Designing a nanobody against a DUF7660 protein

The target is a DUF7660 domain-containing protein from Actinomycetes, possibly one domain of a longer chain. The binding site is mostly helical, with a few loop residues, and mixes hydrophobic, polar and charged side chains.

Target sequence: MDLDSQALNMSSRADLVEFLGGLADSFATHPERWQNANLPDFLNAWAAWLEDMDGYFQNRGESVPTSASWQLIAQMLLAARVYE

Starting nanobody: QVQLVESGGSLVQPGGSLRLSCAASGRTFDTYEIGWFRQAPGKEREFVAAIEWSDGSTNYADSAKGRFTLSRDNTKNTVYLQMNSLKPDDTAVYYCAARGIYSTRIGERGYSYWGQGTQVTVSS

Here is the predicted structure of the unmutated complex.
Amino acid sequence: MDLDSQALNMSSRADLVEFLGGLADSFATHPERWQNANLPDFLNAWAAWLEDMDGYFQNRGESVPTSASWQLIAQMLLAARVYE
Amino acid sequence: QVQLVESGGSLVQPGGSLRLSCAASGRTFDTYEIGWFRQAPGKEREFVAAIEWSDGSTNYADSAKGRFTLSRDNTKNTVYLQMNSLKPDDTAVYYCAARGIYSTRIGERGYSYWGQGTQVTVSS
């Protein structure tokens, strides 16, 4: 199951652990696909996306999350790879 | 980043057809949506159609539905806008633009990369 599908179906802490393993493998095998490929850039992109994430959900016609969840953590990590 | 080059704009007669191309280069495109916009003289730029690179899903403005078709060629990193049944009202400069699928900006503001534009003129 790809990372996007794992995030969509995310429901438990164990799912997030498996997801993080896949995320690490993704960087190891395809680092060129990560726009934010060092720790400071990744963390800054994460924070910026999280600050403005309401727009992401609105663009997709989805409800804006009102609390943290395992799924939201997976989504923010995916965004942090490429968010500018 | 992402660089976009449009081509294919020309003069056509009403009822004619034209295919525009948007060649994309740069980093990976699998996390981008490619959109087409147009701007007629004296008017605001408007959305025409968009395609998600990863799954090929499309959406169209009402003015384009039924007449325009988006497609892409993965081997050429190119998006095509096939325009049929062209009308004088379709006369405009057509721009392709790219937006990250994780973009938090709403509407046109979310498109961070723009091509130079290609002129389409529909006249009798």

Numbering runs sequentially along each chain, with no antibody scheme. All structures and effects here come from computer prediction, and none has been confirmed by experiment.

At the start, the binder's CDR3 loop makes most of the contacts, reaching target residues that include W49, N59, V82 and Y83, while CDR1 meets target R33 and Q35. Every replacement is in the binder, and each trial is compared with the template, the best design so far.

What do T104A and I106V do in CDR3? The pair is predicted to be harmful. In the template, T104 rests against target D52 and Y83 and hydrogen-bonds to the latter, while I106 lies against target Q58. Both replacements shrink the side chain, and alanine also loses the hydroxyl. The variant cannot be placed reliably, so its contacts are unknown.

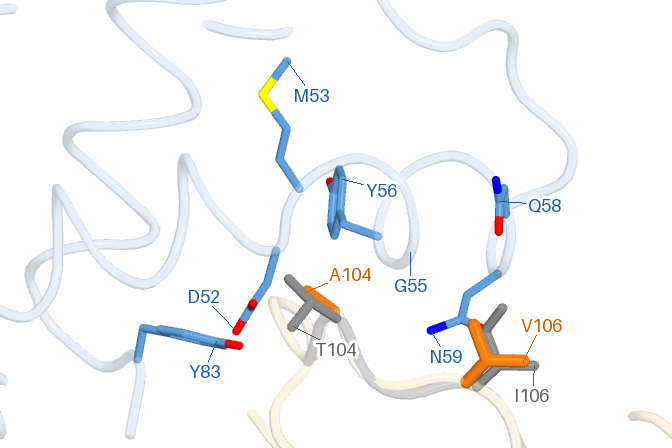
T104A and I106V near target D52, Q58 and Y83, with old side chains gray, new ones orange and target residues blue. These views use one predicted model apiece and draw its polar contacts as dashes; the text goes by what most predictions agree on, which may be fewer bonds.

How does G100L, also in CDR3, fare? It is a better predicted binder and becomes the template. Glycine made no stable contact, whereas leucine nestles against target V82 and Y83, probably covering exposed hydrophobic surface. Elsewhere, binder E52 gains a salt bridge to target R60 and binder Y102 a hydrogen bond to target R81, while contacts with target Y56 and E84 loosen.

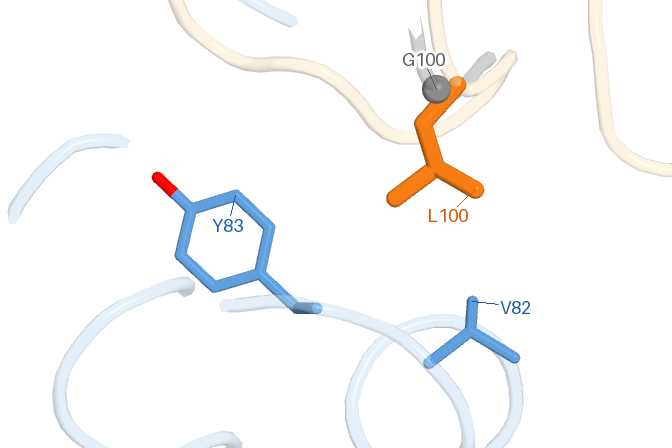
G100L beside target V82 and Y83.

What follows from L100E with Y113W in CDR3? The modelled interface deteriorates. Glutamate still reaches target V82 but loses Y83, and a charge likely suits this hydrophobic patch less well than leucine. Tryptophan gives up the tyrosine's faint contact with target E84.

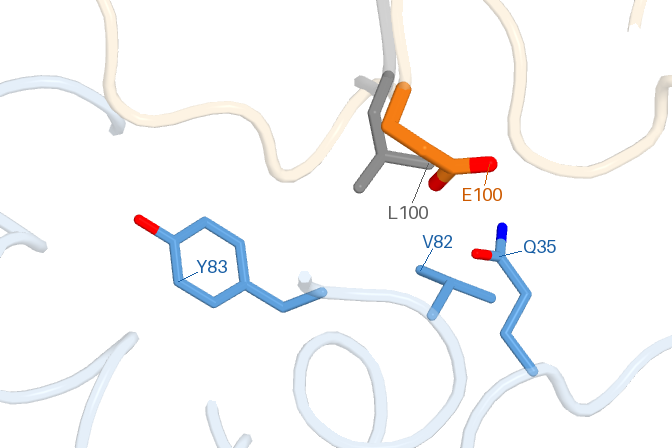
L100E with target Q35, V82 and Y83.

What about T28W and D30R in CDR1, with R99Y and T104A in CDR3? The design is far less likely to bind, by the model, and has no dependable placement. Binder T28 lay against target R33 and D30 formed a salt bridge with it, so an arginine at 30 could repel its former partner. Binder R99 only grazed target N59, but T104A again removes the hydroxyl by target Y83. The causes cannot be separated.

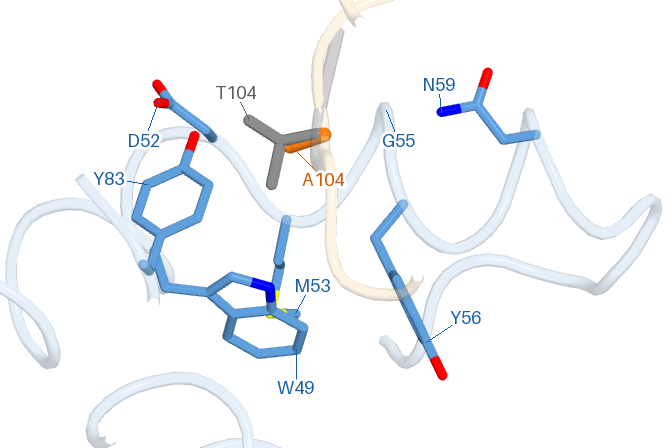
T104A among target W49, D52 and Y83.

How do Y102H and S103M in CDR3 compare with the template? They give a much poorer predicted binder, whose position is uncertain. The ring of binder Y102 sat against target L78, A79 and V82, and the residue hydrogen-bonded to target D4, R81 and the W49 backbone. Smaller, more polar histidine may fill that hydrophobic pocket badly. Binder S103 had a backbone hydrogen bond with target N59.

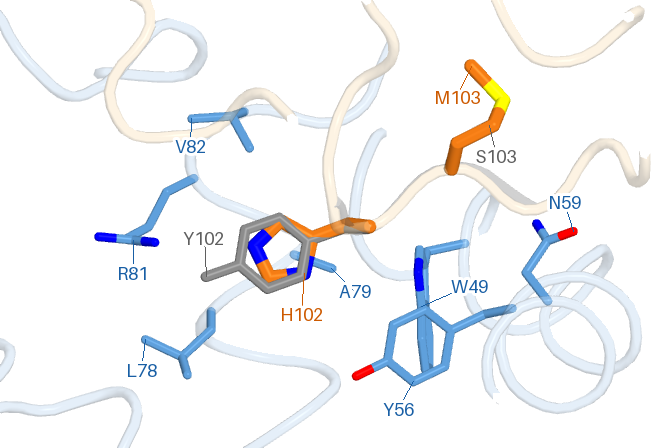
Y102H and S103M with target W49, N59, L78, A79 and V82.

What happens with Y102E and I106S in the same loop? The pair is predicted to be very harmful, and no trustworthy complex emerges. Glutamate would bring a charge into the pocket at target L78, A79 and V82, near acidic D4. Serine also removes the bulk that binder I106 laid against target G55 and Q58.

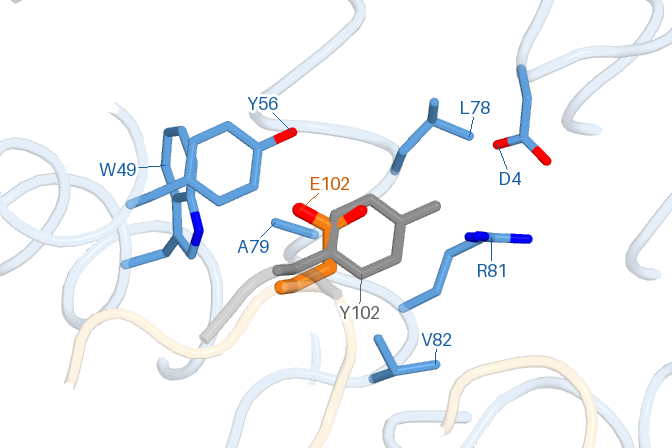
Y102E with target D4, L78, A79 and V82.

Where do the CDR3 replacements L100F and T104R lead? The modelled interface deteriorates sharply. Binder L100 fitted against target V82 and Y83, and T104 was tucked among target W49, D52 and Y83. Both new side chains are larger and may crowd the site, though without a reliable structure this is conjecture.

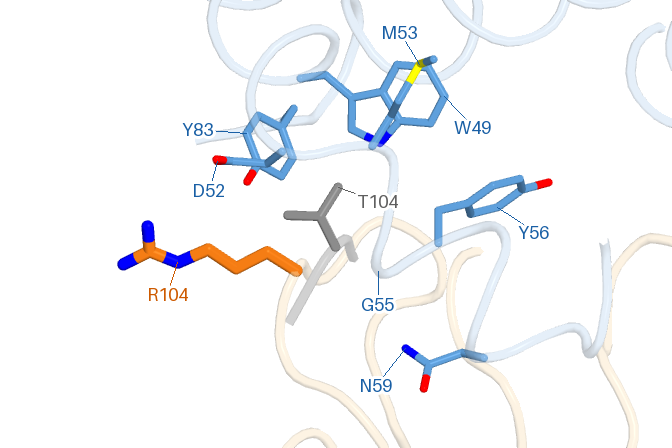
T104R among target W49, D52, G55 and Y83.

What is the effect of T28V in CDR1 with S103M in CDR3? They are predicted to be harmless, with no real gain, so the template stays. Valine loses the threonine's contact with target R33. Methionine keeps the backbone hydrogen bond with target N59, which needs no particular side chain. Its tolerance here points to Y102H as the likely problem in the earlier pairing.

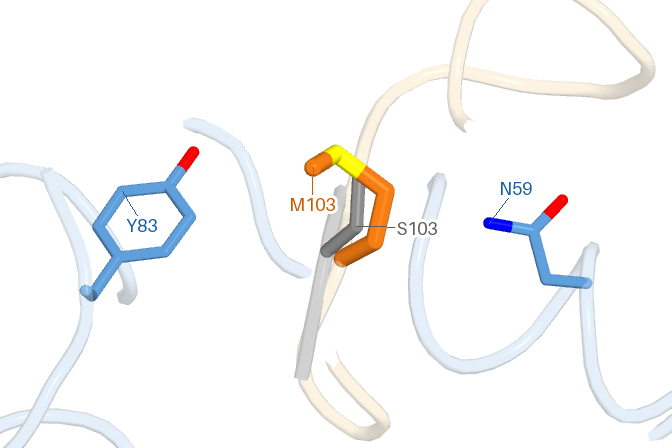
S103M beside target N59 and Y83.

How does T28I in CDR1 combine with Y102F, T104A and I106V in CDR3? The result is a far poorer predicted binder that the model cannot place with confidence. The hydroxyls go from binder 28, by target R33, from 102, by target D4 and R81, and from 104, by target Y83. T104A and I106V were already unfavorable together, so this says little about phenylalanine itself.

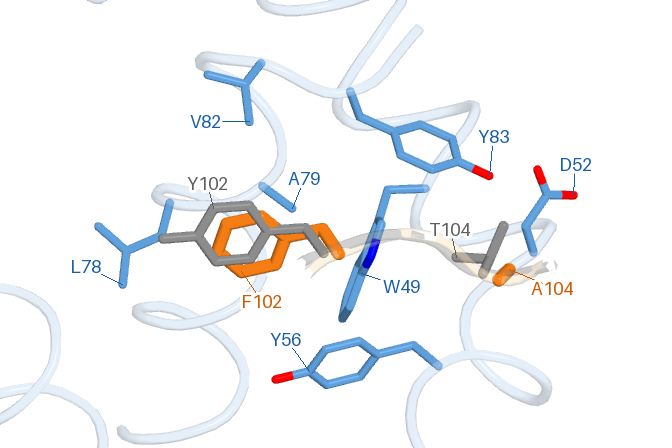
Y102F and T104A with target W49, D52, V82 and Y83.

What comes of I34M in CDR1 with S103G, R105S and I106T in CDR3? Predicted binding is essentially unchanged, and the template stays. Binder 34 makes no stable contact either way. Positions 103 and 105 keep their backbone hydrogen bonds with target N59, while threonine at 106 only brushes target G55, Q58 and N59. These side chains appear dispensable, even though contacts with target R33, W49 and R60 also slip.

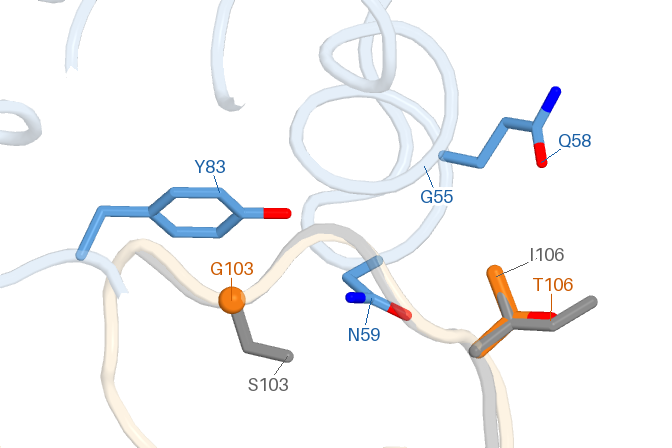
S103G and I106T near target G55, Q58 and N59.

What about R27S in CDR1 with I101L, Y102S and R105H in CDR3? The model finds this design much less likely to bind and settles on no clear complex. Binder R27 had hydrogen-bonded to the backbone of target E32, I101 was marginal, and R105 had a backbone bond with target N59. Serine at 102 would leave the hydrophobic pocket largely empty, a plausible but unisolated cause.

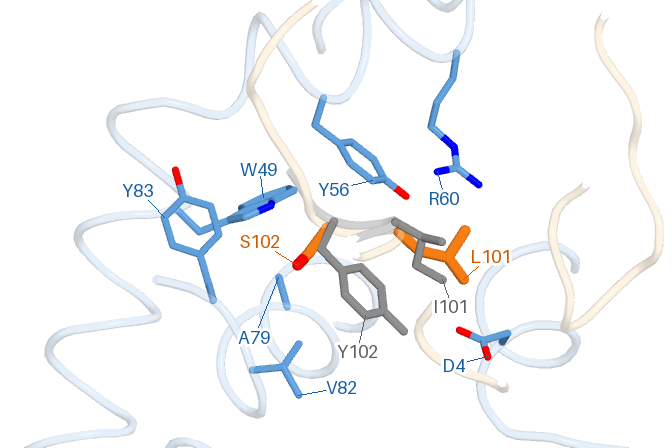
Y102S and I101L with target D4, W49, Y56 and V82.

How do T31S in CDR1 and I106P in CDR3 fare? The modelled interface improves, and both enter the template. Binder T31 only skimmed target R33, whereas serine hydrogen-bonds to target R81. Proline trades the isoleucine's contact with target G55 and Q58 for a light touch on N59, and may stiffen the loop. Either could explain the gain, which comes despite lost contacts with target W49 and R60.

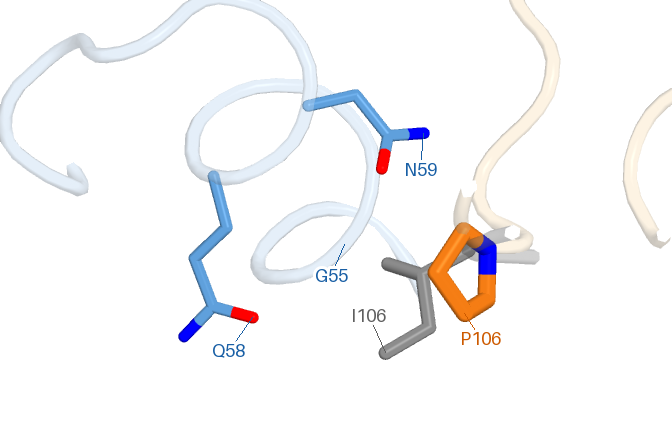
I106P near target G55, Q58 and N59.

What do E33I in CDR1 and I101V in CDR3 change? They are predicted to be neutral and are not kept. Binder 33 has no stable target contact before or after. Isoleucine at 101 grazed target D4 and Y56, and valine grazes only Y56, so little is at stake.

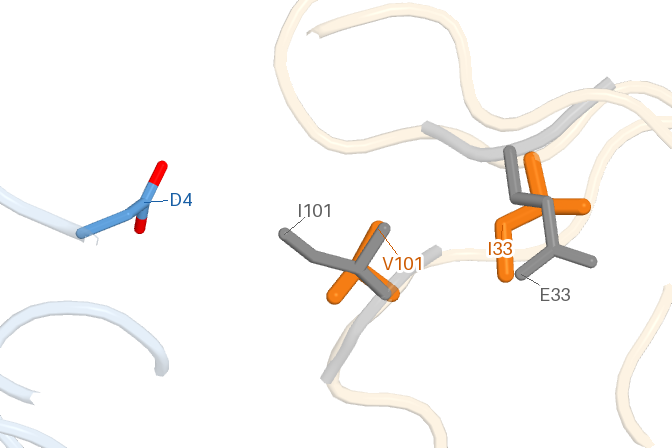
I101V and E33I, with target D4.

What is the result of T104I with R105F in CDR3? This is a much poorer predicted binder. Isoleucine still sits against target D52, G55 and Y83 but cannot make the threonine's hydrogen bond to Y83. Phenylalanine preserves the backbone bond with target N59. Since position 105 tolerated serine, the missing hydroxyl at 104 is the likelier cause, although a bulky ring at 105 could also matter.

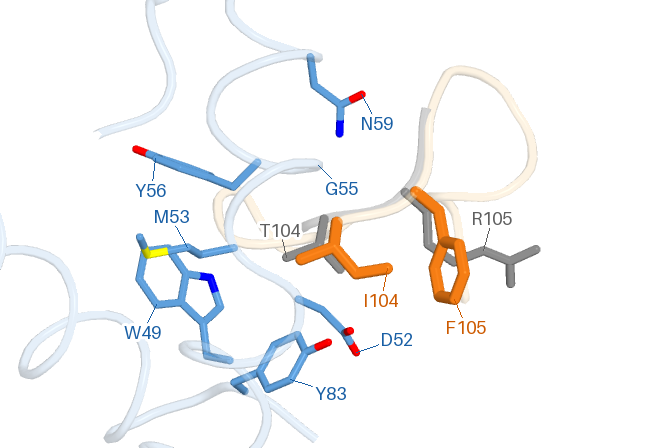
T104I and R105F with target D52, G55, N59 and Y83.

What if E33I and I101V are joined by T28Y in CDR1 and D55G in CDR2? The set is predicted to be helpful and is carried forward whole. Tyrosine lies against target R33, as threonine did, and adds a hydrogen bond to it. Binder 33 and 55 make no stable contact, and 101 stays marginal. Because E33I and I101V were neutral together, T28Y or D55G probably accounts for the gain.

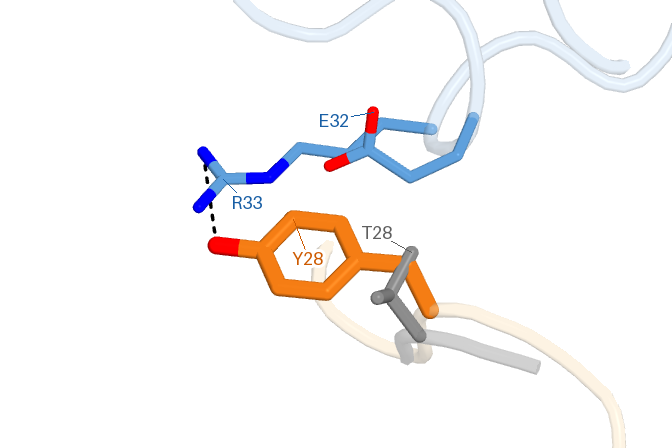
T28Y beside target E32 and R33.

How do S54R in CDR2 and Y102F in CDR3 perform? The design is more likely to bind, by the model, and becomes the template. Serine made no stable contact, but arginine forms salt bridges with target D2 and D4 and a hydrogen bond to S5, complementing the acidic N-terminus. Phenylalanine loses the hydrogen bond to target D4, keeps the pocket contacts and W49 backbone bond, and adds target Y56. Binder D30 now lies near the like charge of target D4. Neither replacement is tested alone.

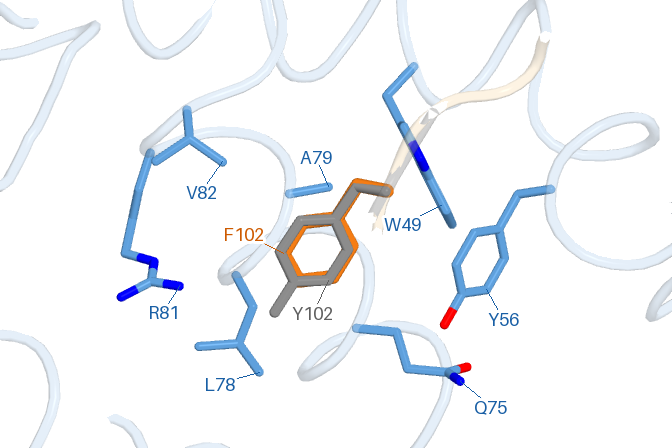
Y102F with target W49, Y56, L78, A79 and V82.

What follows from R54Y in CDR2 with R99G in CDR3? The modelled interface deteriorates greatly. Tyrosine touches and hydrogen-bonds to target D2, but the salt bridges and S5 bond vanish. Glycine loses only a slight contact with target N59, though it may loosen the loop, and binder L100 parts from target Y83. The result is consistent with a preference for positive charge at 54.

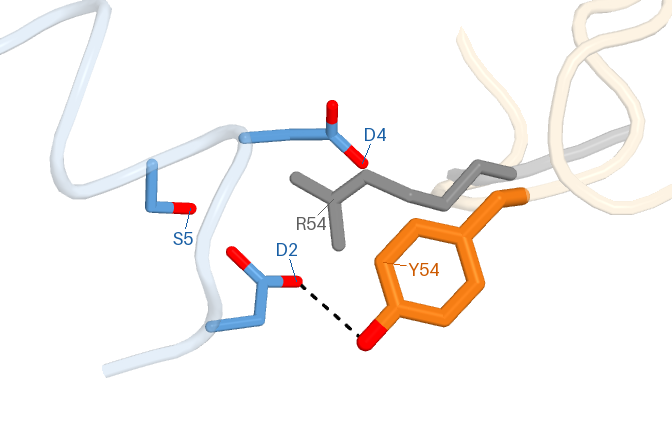
R54Y beside target D2, D4 and S5.

What does V101F do on its own in CDR3? It is predicted to be harmful. Valine hardly reached target Y56 and R60, whereas phenylalanine presses against both. The contacts do not explain the decline, but they show that more contact need not mean a better design.

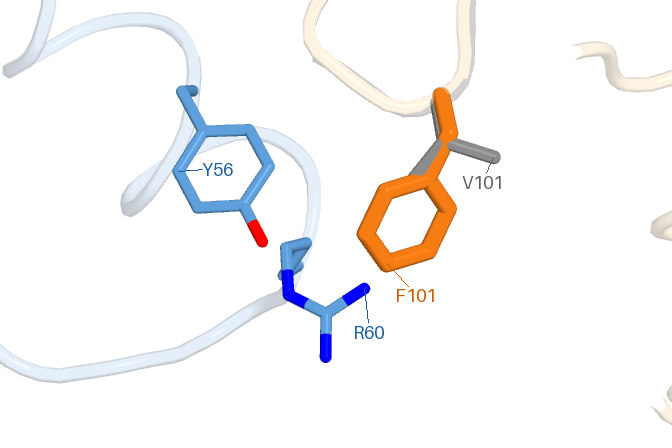
V101F beside target Y56 and R60.

How do D30K in CDR1 and S103D in CDR3 fare? The design is far less likely to bind, by the model. Lysine removes the like-charge pairing with target D4 but finds no partner. Aspartate loses the backbone bond with target N59 that serine, methionine and glycine all kept, perhaps because its charge displaces the loop. Binder R54 also loses its salt bridge to target D2. Either replacement could be responsible.

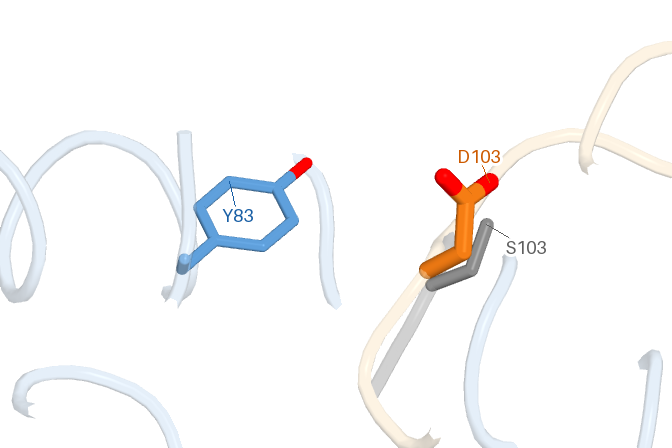
S103D beside target Y83.

The best design overall carries T28Y, T31S, E33I, S54R, D55G, G100L, I101V, Y102F and I106P. It is a far better predicted binder than the start, with a confidently modelled interface.

Final nanobody: QVQLVESGGSLVQPGGSLRLSCAASGRYFDSYIIGWFRQAPGKEREFVAAIEWRGGSTNYADSAKGRFTLSRDNTKNTVYLQMNSLKPDDTAVYYCAARLVFSTRPGERGYSYWGQGTQVTVSS

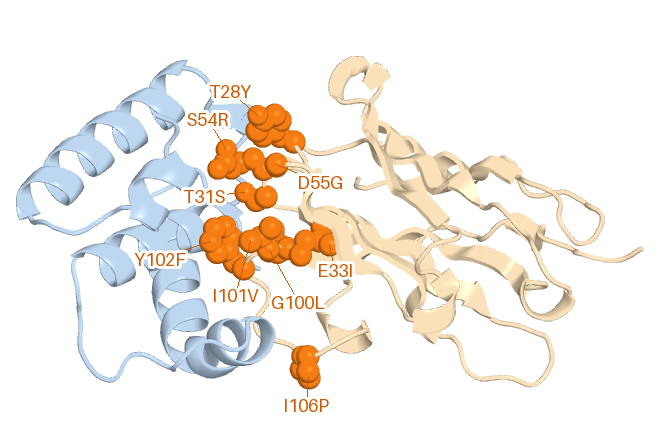
The whole final complex, with the target pale blue, the binder pale orange and side chains that differ from the start as orange spheres.

The predictions favor a hydrophobic CDR3 core: leucine at binder 100 against target V82 and Y83, and phenylalanine or tyrosine at 102 against target L78, A79 and V82. Beside it they favor threonine at 104, hydrogen-bonded to target Y83, and backbone bonds with target N59 from 103 and 105, whose side chains can vary. Around this core, the best design uses arginine at 54 for target D2 and D4, tyrosine at 28 for target R33, and serine at 31 for target R81.

The predictions disfavor a bulky ring at 101. With less certainty, since the replacements came in groups, they argue against acidic residues at 100 and 103, small or charged residues or histidine at 102, positive charge at 30, and giving up the binder's T104 or R54.